Interviewer: The target is the FAD assembly factor SdhE from Suttonella: MNPRLKWLCRRGMKELDLLMESYLQQDYPQASKARQVAFEKLLGYQDPLILDLLFGRERDADAEVQALIDILHDYQVAKAGE

The starting binder is an antibody Fv, with its heavy and light chains each numbered sequentially: VH: QVQLVQSGAEVKKPGSSVKVSCKASGGSISSHRISWVRQAPGQGLEWMGWIFPAAGTTNYAQKFQGRVIITADESSNTAYMELNSLKSEDTAVYYCAKINAKLPMEGFHLVELYLDIWGQGTMVTVSS VL: DIVLTQTPLSLPVSLGDQASISCRSSQSLLQSNGGDLFHWYLQKPGQSPKLLIYKVSDRFSGVPDRFSGSGSGTDFTLKISRVEAEDLGVYFCSQVGKKLRITFGAGTKLELK

Predicted complex (target, then binder):
């Protein structure tokens, strides 16, 4: 696990921290290079934008970033089924 | 608003395969779980499985595991359901439907999950 | 997998009647967040199914207030206070379960006497 990426996942909001760390731990190692680059780009966004994307108030023009938002959204959807 | 338009009716022989398409408009297929549900004549609804294209994941009902393949082509905004080793009892209308998954603004844990948009259905007839 | 049992399977009515349809789940559907992922769909003749009631009791957009849903856990009910001609068709209960697997009841055909 990349220590720099782990540090960047700590946003100071428990819900975002959990989502970002879950992706970094579960999916990032097997992700394509394009998706890894998109995740690093997403980590550079400010939290209000990330929340707007997660709640569907905004969509990102970068298809790889939007795919990641959809995956992170789905982590919470999947929990509803548990 | 997303709309789902399915391919036309098919007549197949036992032992063959069928591949039904489901083309989305008004939104990207990759952002949604696309489910397949069938209905034999005079019978109820039977869930077959879904695909979530953004993650490349699928889930199949146990009854269809090993016979059904659900795929998506993001470039054509189309989902596909392929059913192999057809039998006469596979004669049915096959629907694709979009799963609506909604997080309310006040909480990450309150999710609305239901099938909100359905395709028009594709009749598949399996006869010798 | 969760089994949904609908009763009755056929419900003959006259227009203006009250109608009541039951759905029983083989396991409790009550989630830790206090809700149930339990829904009702209506399939009118020759049409695809359409969502009628979601989360047990919430009417979908455009659904008249003569439709009401109730229940919790294992026992759920759909009621129509005054049946109209456009209400005829097959009603399916449905649930979304573990790993987002979906099941349906066998259906209740609402039809004229």
């Amino acid at each position: 696990m990349n220590p720099r990426l782990k540090w960047l996942c700590r946003r100071g909001m428990k819900e975002l921290d959990l989502l970002m760390e879950s992706y970094l731990q579960q999916d990032y190692p097997q992700a394509s290079k394009a998706r890894q680059v998109a995740f690093e780009k997403l980590l550079g966004y400010q939290d209000p934008l990330i929340l707007d994307l997660l709640f569907g108030r905004e969509r990102d023009a970068d298809a790889e970033v939007q795919a990641l938002i959809d995956i992170l959204h789905d982590y919470q959807v999947a929990k509803a089924g548990e | 608003q997303v709309q789902l338009v399915q391919s036309g009716a098919e007549v197949k022989k036992p032992g063959s395969s069928v591949k039904v398409s489901c083309k989305a408009s008004g939104g990207s297929i990759s952002s949604h779980r696309i489910s397949w549900v069938r209905q034999a004549p005079g019978q109820g609804l039977e869930w077959m499985g879904w695909i979530f294209p953004a993650a490349g994941t699928t889930n199949y009902a146990q009854k269809f595991q090993g016979r059904v393949i659900i795929t998506a082509d993001e470039s054509s905004n189309t989902a596909y359901m392929e059913l192999n080793s057809l039998k006469s009892e596979d004669t049915a209308v096959y629907y694709c439907a979009k799963i609506n998954a909604k997080l309310p603004m006040e909480g990450f844990h309150l999710v609305e999950l239901y099938l909100d948009i359905w395709g028009q259905g594709t009749m598949v007839t399996v006869s010798s | 997998d969760i089994v949904l049992t609908q009763t009755p399977l056929s419900l003959p009515v006259s227009l203006g009647d009250q109608a009541s349809i039951s759905c029983r789940s083989s396991q409790s559907l009550l989630q830790s967040n206090g809700g149930d992922l339990f829904h009702w769909y209506l399939q009118k003749p020759g049409q695809s199914p359409k969502l009628l009631i979601y989360k047990v009791s919430d009417r979908f957009s455009g659904v008249p207030d003569r439709f009401s849903g109730s229940g919790s856990g294992t026992d759920f009910t759909l009621k129509i206070s005054r049946v109209e001609a456009e209400d005829l068709g097959v009603y399916f209960c449905s649930q979304v379960g573990k790993k987002l697997r979906i099941t349906f009841g066998a259906g209740t055909k609402l039809e004229l006497k």

How does it sit on the target?

Designer: The modelling cannot place it reliably. All the structures and binding effects we discuss are computed, not measured.

Interviewer: What happens with tryptophan in place of heavy Phe108, in CDR-H3?

Designer: It is predicted to improve binding, and this mutant becomes the best design so far. The antibody now settles into position, with Trp108 against target Met13, Glu15, Leu19, Leu51, Phe55 and Gln76, and a backbone hydrogen bond linking it to Gln76. The larger ring probably fills this mostly hydrophobic site better.

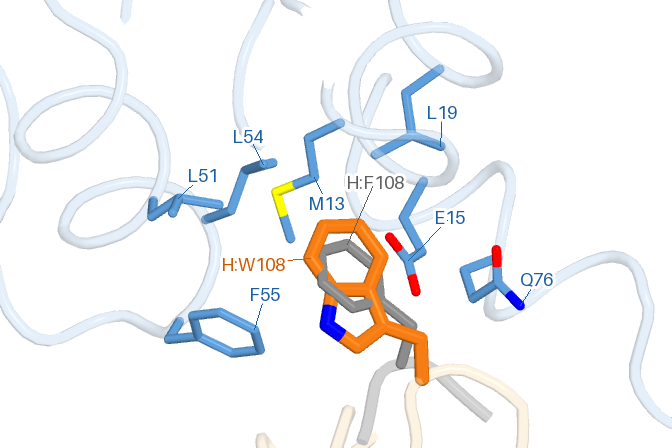
Tryptophan in place of heavy Phe108 among target Met13, Leu19, Leu51, Phe55 and Gln76, with the old side chain gray, the new one orange and the target blue. Here and below, any dashes link polar atoms that lie close in one sampled model; the description keeps to bonds found in a majority of the models.

Interviewer: And tyrosine in place of heavy Leu103, in the same loop?

Designer: Predicted binding is much weaker. Leucine rests against target Phe55, His73 and Gln76, whereas the mutant has no dependable placement. A rigid aromatic ring may not fit that space.

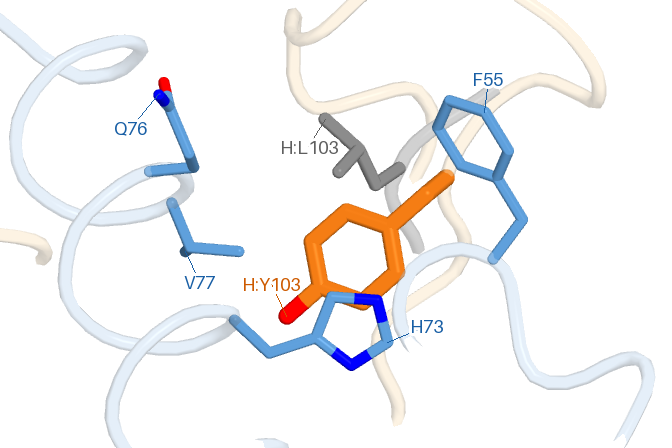
Tyrosine in place of heavy Leu103, near target Phe55, His73, Gln76 and Val77.

Interviewer: What about leucine in place of heavy Ala55, in CDR-H2, together with glutamate in place of heavy Met105, in CDR-H3?

Designer: The pair ranks higher, and both are carried forward. Alanine only grazes target Arg35 and Ile71, while leucine makes full contact with Ile71, as heavy Phe52 now does too. Glutamate keeps methionine's contacts with target Phe55 and Arg57 and adds a salt bridge to that arginine. Either the hydrophobic contact or the charge pairing could account for the gain.

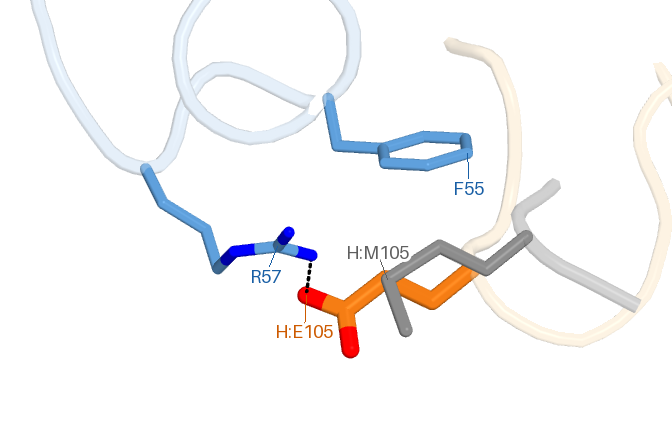
Glutamate in place of heavy Met105, beside target Phe55 and Arg57.

Interviewer: How does aspartate fare in place of heavy Ala54, in CDR-H2?

Designer: It ranks far lower. Alanine lies against target Ile71 and hydrogen-bonds through its backbone to target Arg35, but with aspartate the binding position becomes uncertain. Although an acid might seem a natural partner for arginine, there may be room for only a small side chain.

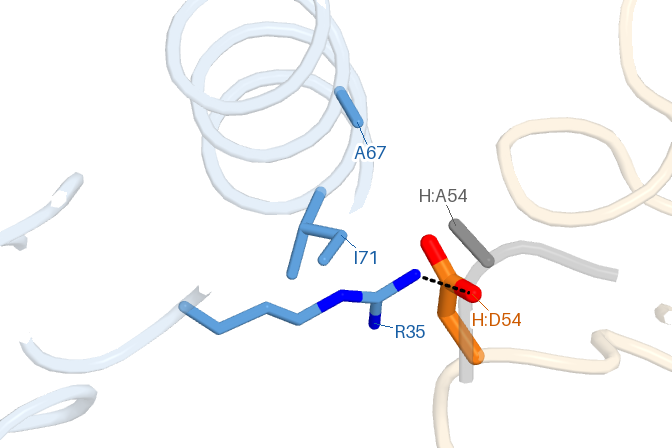
Aspartate in place of heavy Ala54, near target Arg35, Ala67 and Ile71.

Interviewer: Suppose we put histidine in place of heavy Arg33, in CDR-H1?

Designer: That mutant is expected to be a much weaker binder. Arginine forms a salt bridge with target Asp74, and with histidine no clear arrangement emerges. Being shorter and mostly uncharged, histidine probably cannot sustain the pairing.

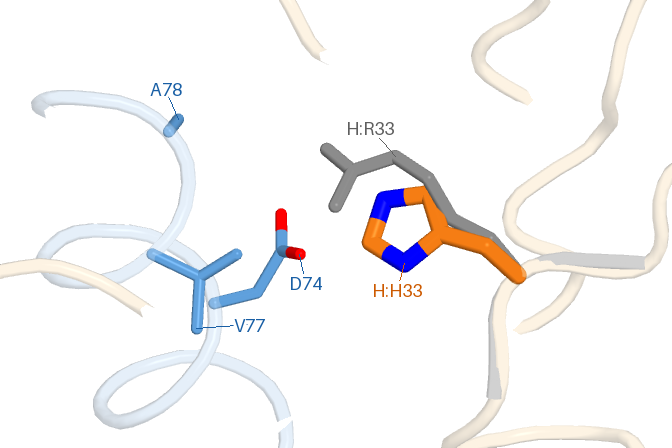
Histidine in place of heavy Arg33, overlaid on the earlier design's pose near target Asp74, Val77 and Ala78.

Interviewer: And valine in place of that same Arg33?

Designer: It is expected to reduce affinity sharply. Valine has no charge to offer target Asp74, and the complex is again poorly defined. Together, these mutants suggest that arginine's reach and positive charge matter here.

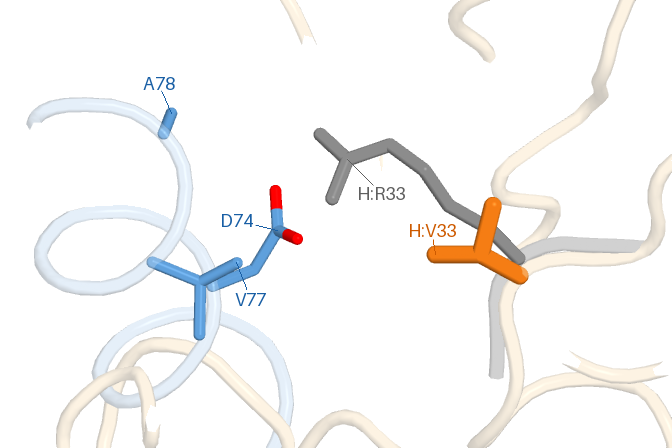
Valine in place of heavy Arg33, overlaid on the earlier design's pose near target Asp74, Val77 and Ala78.

Interviewer: What does valine do in place of heavy Leu113, in CDR-H3?

Designer: It is predicted to impair binding severely. Leucine contacts target Val77, while the mutant cannot be positioned with any certainty. Valine is also hydrophobic, but it is shorter and branches closer to the backbone, so it may fall short or disturb the loop.

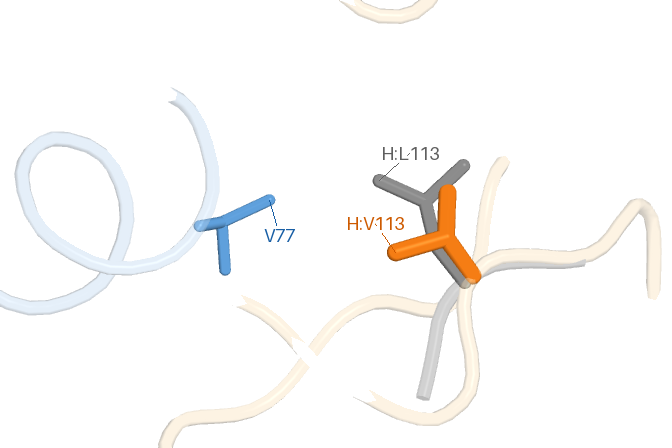
Valine in place of heavy Leu113, overlaid on the earlier design's pose beside target Val77.

Interviewer: What about asparagine in place of light Leu100, in CDR-L3?

Designer: Predicted binding is weaker. Leucine sits against target Ala80 and Gly81, whereas asparagine only brushes target Val77, Ala78 and Gly81. Heavy Leu103 gains a backbone hydrogen bond to target His73, but heavy Ala101 loses its contact with Val77, and heavy Trp108 no longer nestles against target Gln76. A polar amide seems less suited to this nonpolar stretch.

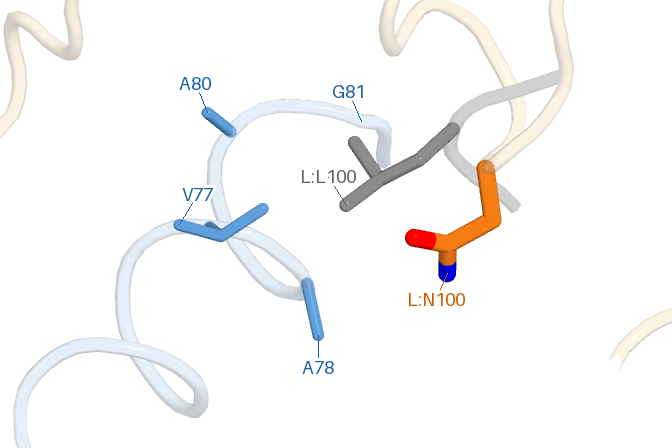
Asparagine in place of light Leu100, near target Val77, Ala78, Ala80 and Gly81.

Interviewer: And isoleucine in place of light Leu37, in CDR-L1?

Designer: This mutant ranks lower. Both side chains just skim target Ala80, so the direct contact explains little. Light Leu100 does lose its hold on Ala80, which suggests that the different branching shifts neighbouring residues.

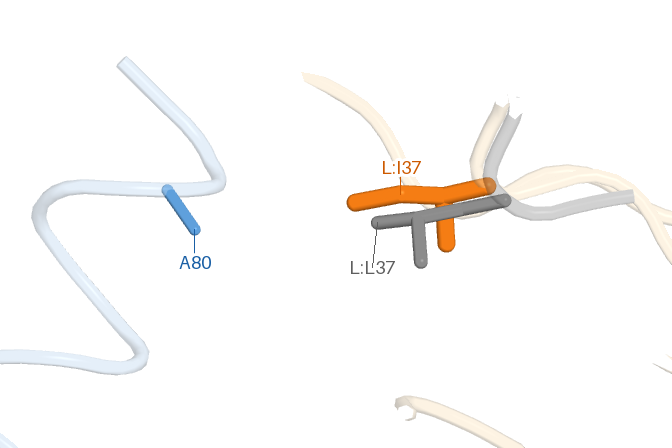
Isoleucine in place of light Leu37, beside target Ala80.

Interviewer: What happens with tyrosine in place of heavy Ala54?

Designer: It is expected to be a far weaker binder. Alanine's contacts with target Arg35 and Ile71 give way to an unsettled complex. Aspartate and tyrosine differ chemically but are both bigger than alanine, which points to crowding.

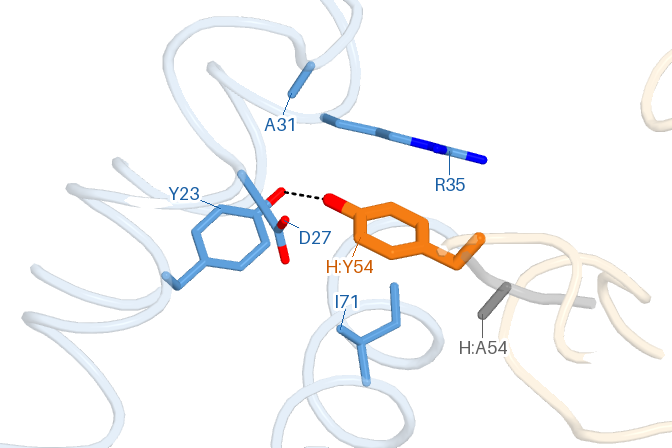
Tyrosine in place of heavy Ala54, near target Tyr23, Asp27, Arg35 and Ile71.

Interviewer: How about glycine in place of heavy Ser31, in CDR-H1, along with tyrosine in place of light Leu37?

Designer: Together they are predicted to impair binding greatly. Beforehand, serine hydrogen-bonds to target Asp70 and leucine lightly touches target Ala80; afterwards, the antibody has no trustworthy position. Glycine could loosen its loop, or tyrosine could crowd its neighbours, but this mutant cannot separate the effects.

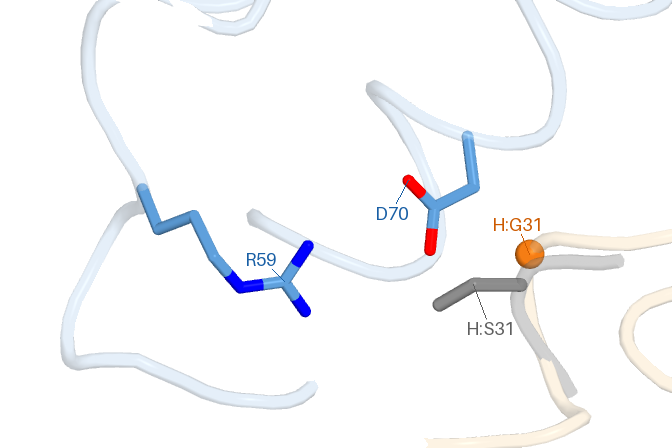
Glycine in place of heavy Ser31, near target Arg59 and Asp70.

Interviewer: And phenylalanine in place of heavy Leu55?

Designer: Predicted binding is far weaker. Leucine fits against target Ile71, but phenylalanine leaves the placement in doubt. Hydrophobicity alone is apparently not enough, and the broad, flat ring may be the wrong shape.

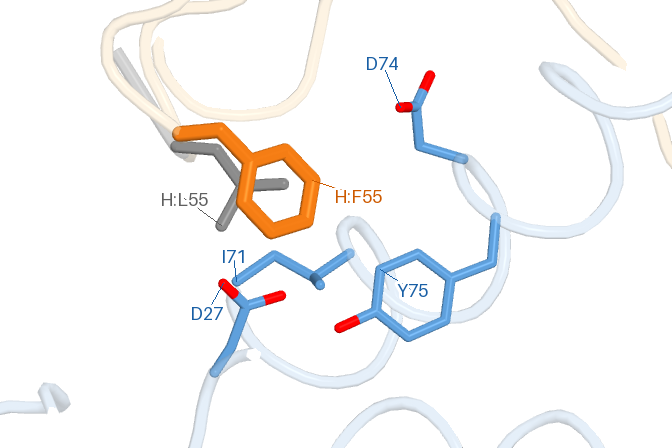
Phenylalanine in place of heavy Leu55, overlaid on the earlier design's pose near target Asp27, Ile71, Asp74 and Tyr75.

Interviewer: What about tryptophan in place of heavy Leu103, with leucine in place of light Gln31, in CDR-L1?

Designer: The combination ranks much lower. Leu103 had been lying against target Phe55, His73 and Gln76, with Gln31 hydrogen-bonded to the backbone of target Ala80, and the mutant finds no convincing fit. Tryptophan may be too bulky, as tyrosine seemed to be, but leucine also cannot make glutamine's bond, so either could be responsible.

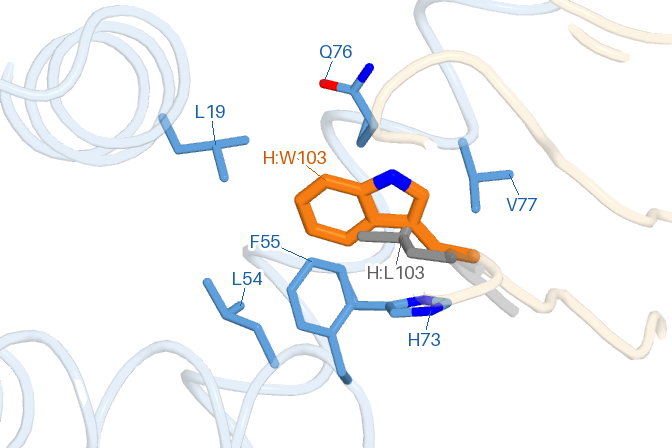
Tryptophan in place of heavy Leu103, near target Phe55, His73, Gln76 and Val77.

Interviewer: And tryptophan in place of light Gln31, on its own?

Designer: It is expected to reduce affinity. The hydrogen bond to the backbone of target Ala80 disappears, and tryptophan makes no lasting contact in return. Light Leu100 also shifts from Ala80 to target Val77. Glutamine's flexible amide probably suits that backbone better than a large ring does.

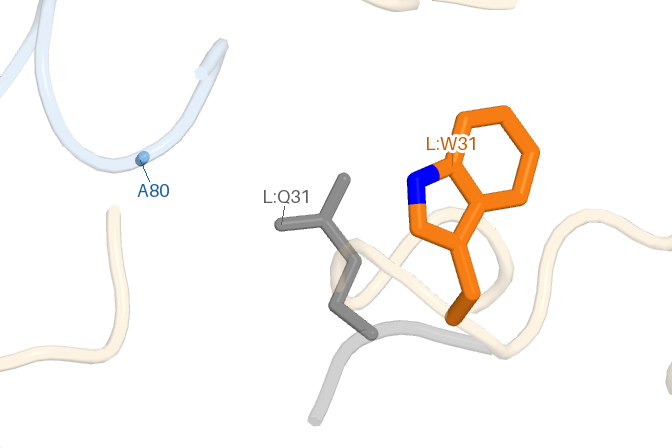
Tryptophan in place of light Gln31, near target Ala80.

Interviewer: What does serine do in place of heavy Pro104, in CDR-H3?

Designer: It is expected to enhance affinity greatly, making this the best design so far. Proline and serine both only graze target Phe55, so the changes lie elsewhere. Heavy Leu55 gains contact with target Tyr75, heavy Leu103 with target Val77, and heavy Trp108 with target Leu16. Meanwhile heavy Val111 lets go of Val77, and light Leu100 of target Ala80. Proline restricts the backbone, so removing it may let the loop seat itself better.

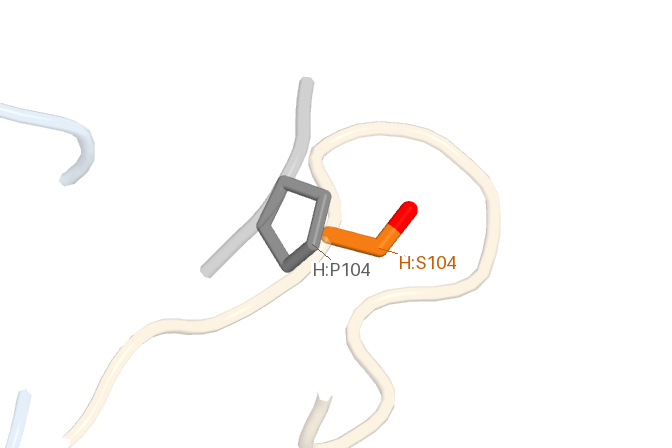
Serine in place of heavy Pro104, with no target residue close enough to be drawn.

Interviewer: How does alanine fare in place of heavy Ser31?

Designer: Predicted binding is essentially unchanged, so serine stays. Alanine loses the hydrogen bond to target Asp70 but still rests against that residue. The bond appears dispensable in this design, which casts doubt on its loss as the explanation for the earlier glycine and tyrosine mutant.

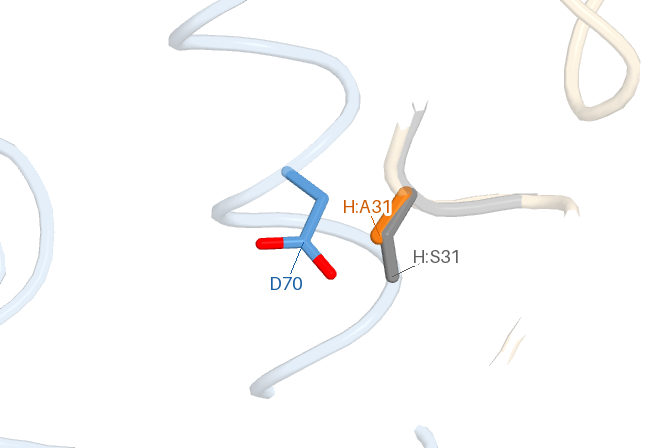
Alanine in place of heavy Ser31, beside target Asp70.

Interviewer: And glutamate in place of heavy Gly107, with valine in place of heavy Leu110, both in CDR-H3?

Designer: The mutant ranks about the same, and neither substitution is kept. Position 107 has no persistent target contact either way. Valine retains leucine's contact with target Val77 and adds target Ala80, while light Leu100 picks up target Ala78. However, heavy Leu55 parts from target Tyr75, heavy Trp108 parts from target Leu16, and light Lys99 loses its backbone hydrogen bond with target Gly81. The gains and losses may cancel.

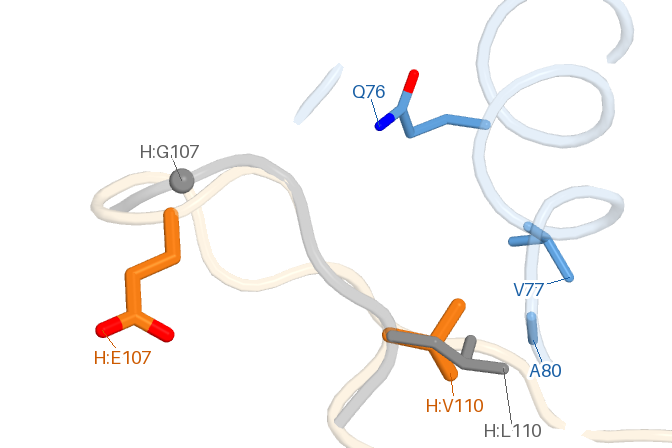
Valine in place of heavy Leu110 and glutamate in place of heavy Gly107, with target Gln76, Val77 and Ala80.

Interviewer: What about alanine in place of heavy Pro53, in CDR-H2?

Designer: It makes little difference to predicted binding, and proline stays. Neither residue keeps in contact with the target, and this loop seems to tolerate the extra backbone freedom without benefiting from it.

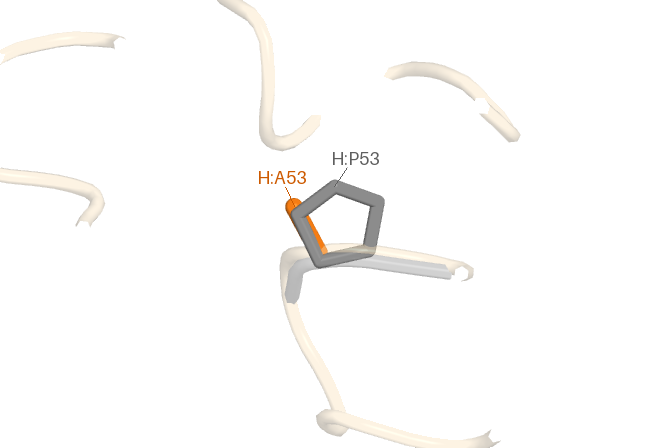
Alanine in place of heavy Pro53, with no target residue close enough to be drawn.

Interviewer: Which design comes out best overall?

Designer: The one carrying heavy Leu55, Ser104, Glu105 and Trp108. It ranks far higher than the start, and its predicted interface is well defined. Its sequence is: VH: QVQLVQSGAEVKKPGSSVKVSCKASGGSISSHRISWVRQAPGQGLEWMGWIFPALGTTNYAQKFQGRVIITADESSNTAYMELNSLKSEDTAVYYCAKINAKLSEEGWHLVELYLDIWGQGTMVTVSS VL: DIVLTQTPLSLPVSLGDQASISCRSSQSLLQSNGGDLFHWYLQKPGQSPKLLIYKVSDRFSGVPDRFSGSGSGTDFTLKISRVEAEDLGVYFCSQVGKKLRITFGAGTKLELK

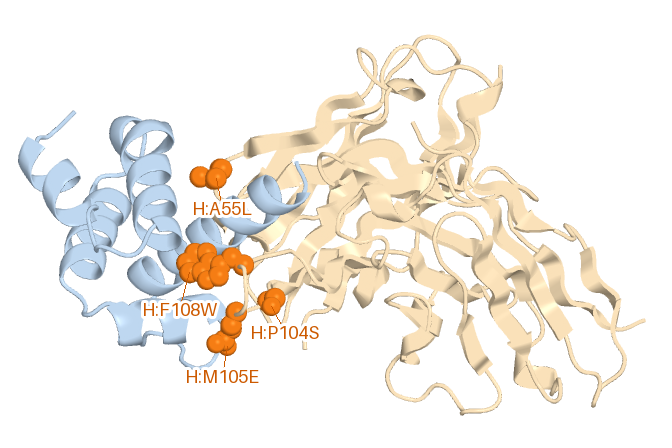
The whole final complex, with the target pale blue, the binder pale orange and the side chains that differ from the start as orange spheres.

Interviewer: So what does this target want from a binder?

Designer: The predictions favor tryptophan at heavy 108, in the largely hydrophobic site that includes target Met13, Leu16, Leu19, Leu51, Leu54 and Phe55, with serine rather than proline at heavy 104. Around target Val77, they favor nonpolar side chains: heavy Ala101, Leu103 and Leu110, and light Leu100. Against target Ile71, the preferred arrangement is heavy Phe52, a small alanine at heavy 54 and leucine at heavy 55.

Complementary charges complete the modelled interface. Heavy Arg33 pairs with target Asp74, heavy Glu105 with target Arg57, and heavy framework Glu74 with target Arg35, although only Arg33 is tested by substitution on its own. Light Lys99 adds a backbone hydrogen bond to target Gly81.

The predictions argue against aromatic rings at heavy 55 and 103, larger residues at heavy 54, replacing heavy Arg33 or shortening heavy Leu113. In the light chain, they disfavor asparagine at 100, isoleucine at 37 and tryptophan at 31. Extra bulk seems to pay only where the target has room for it.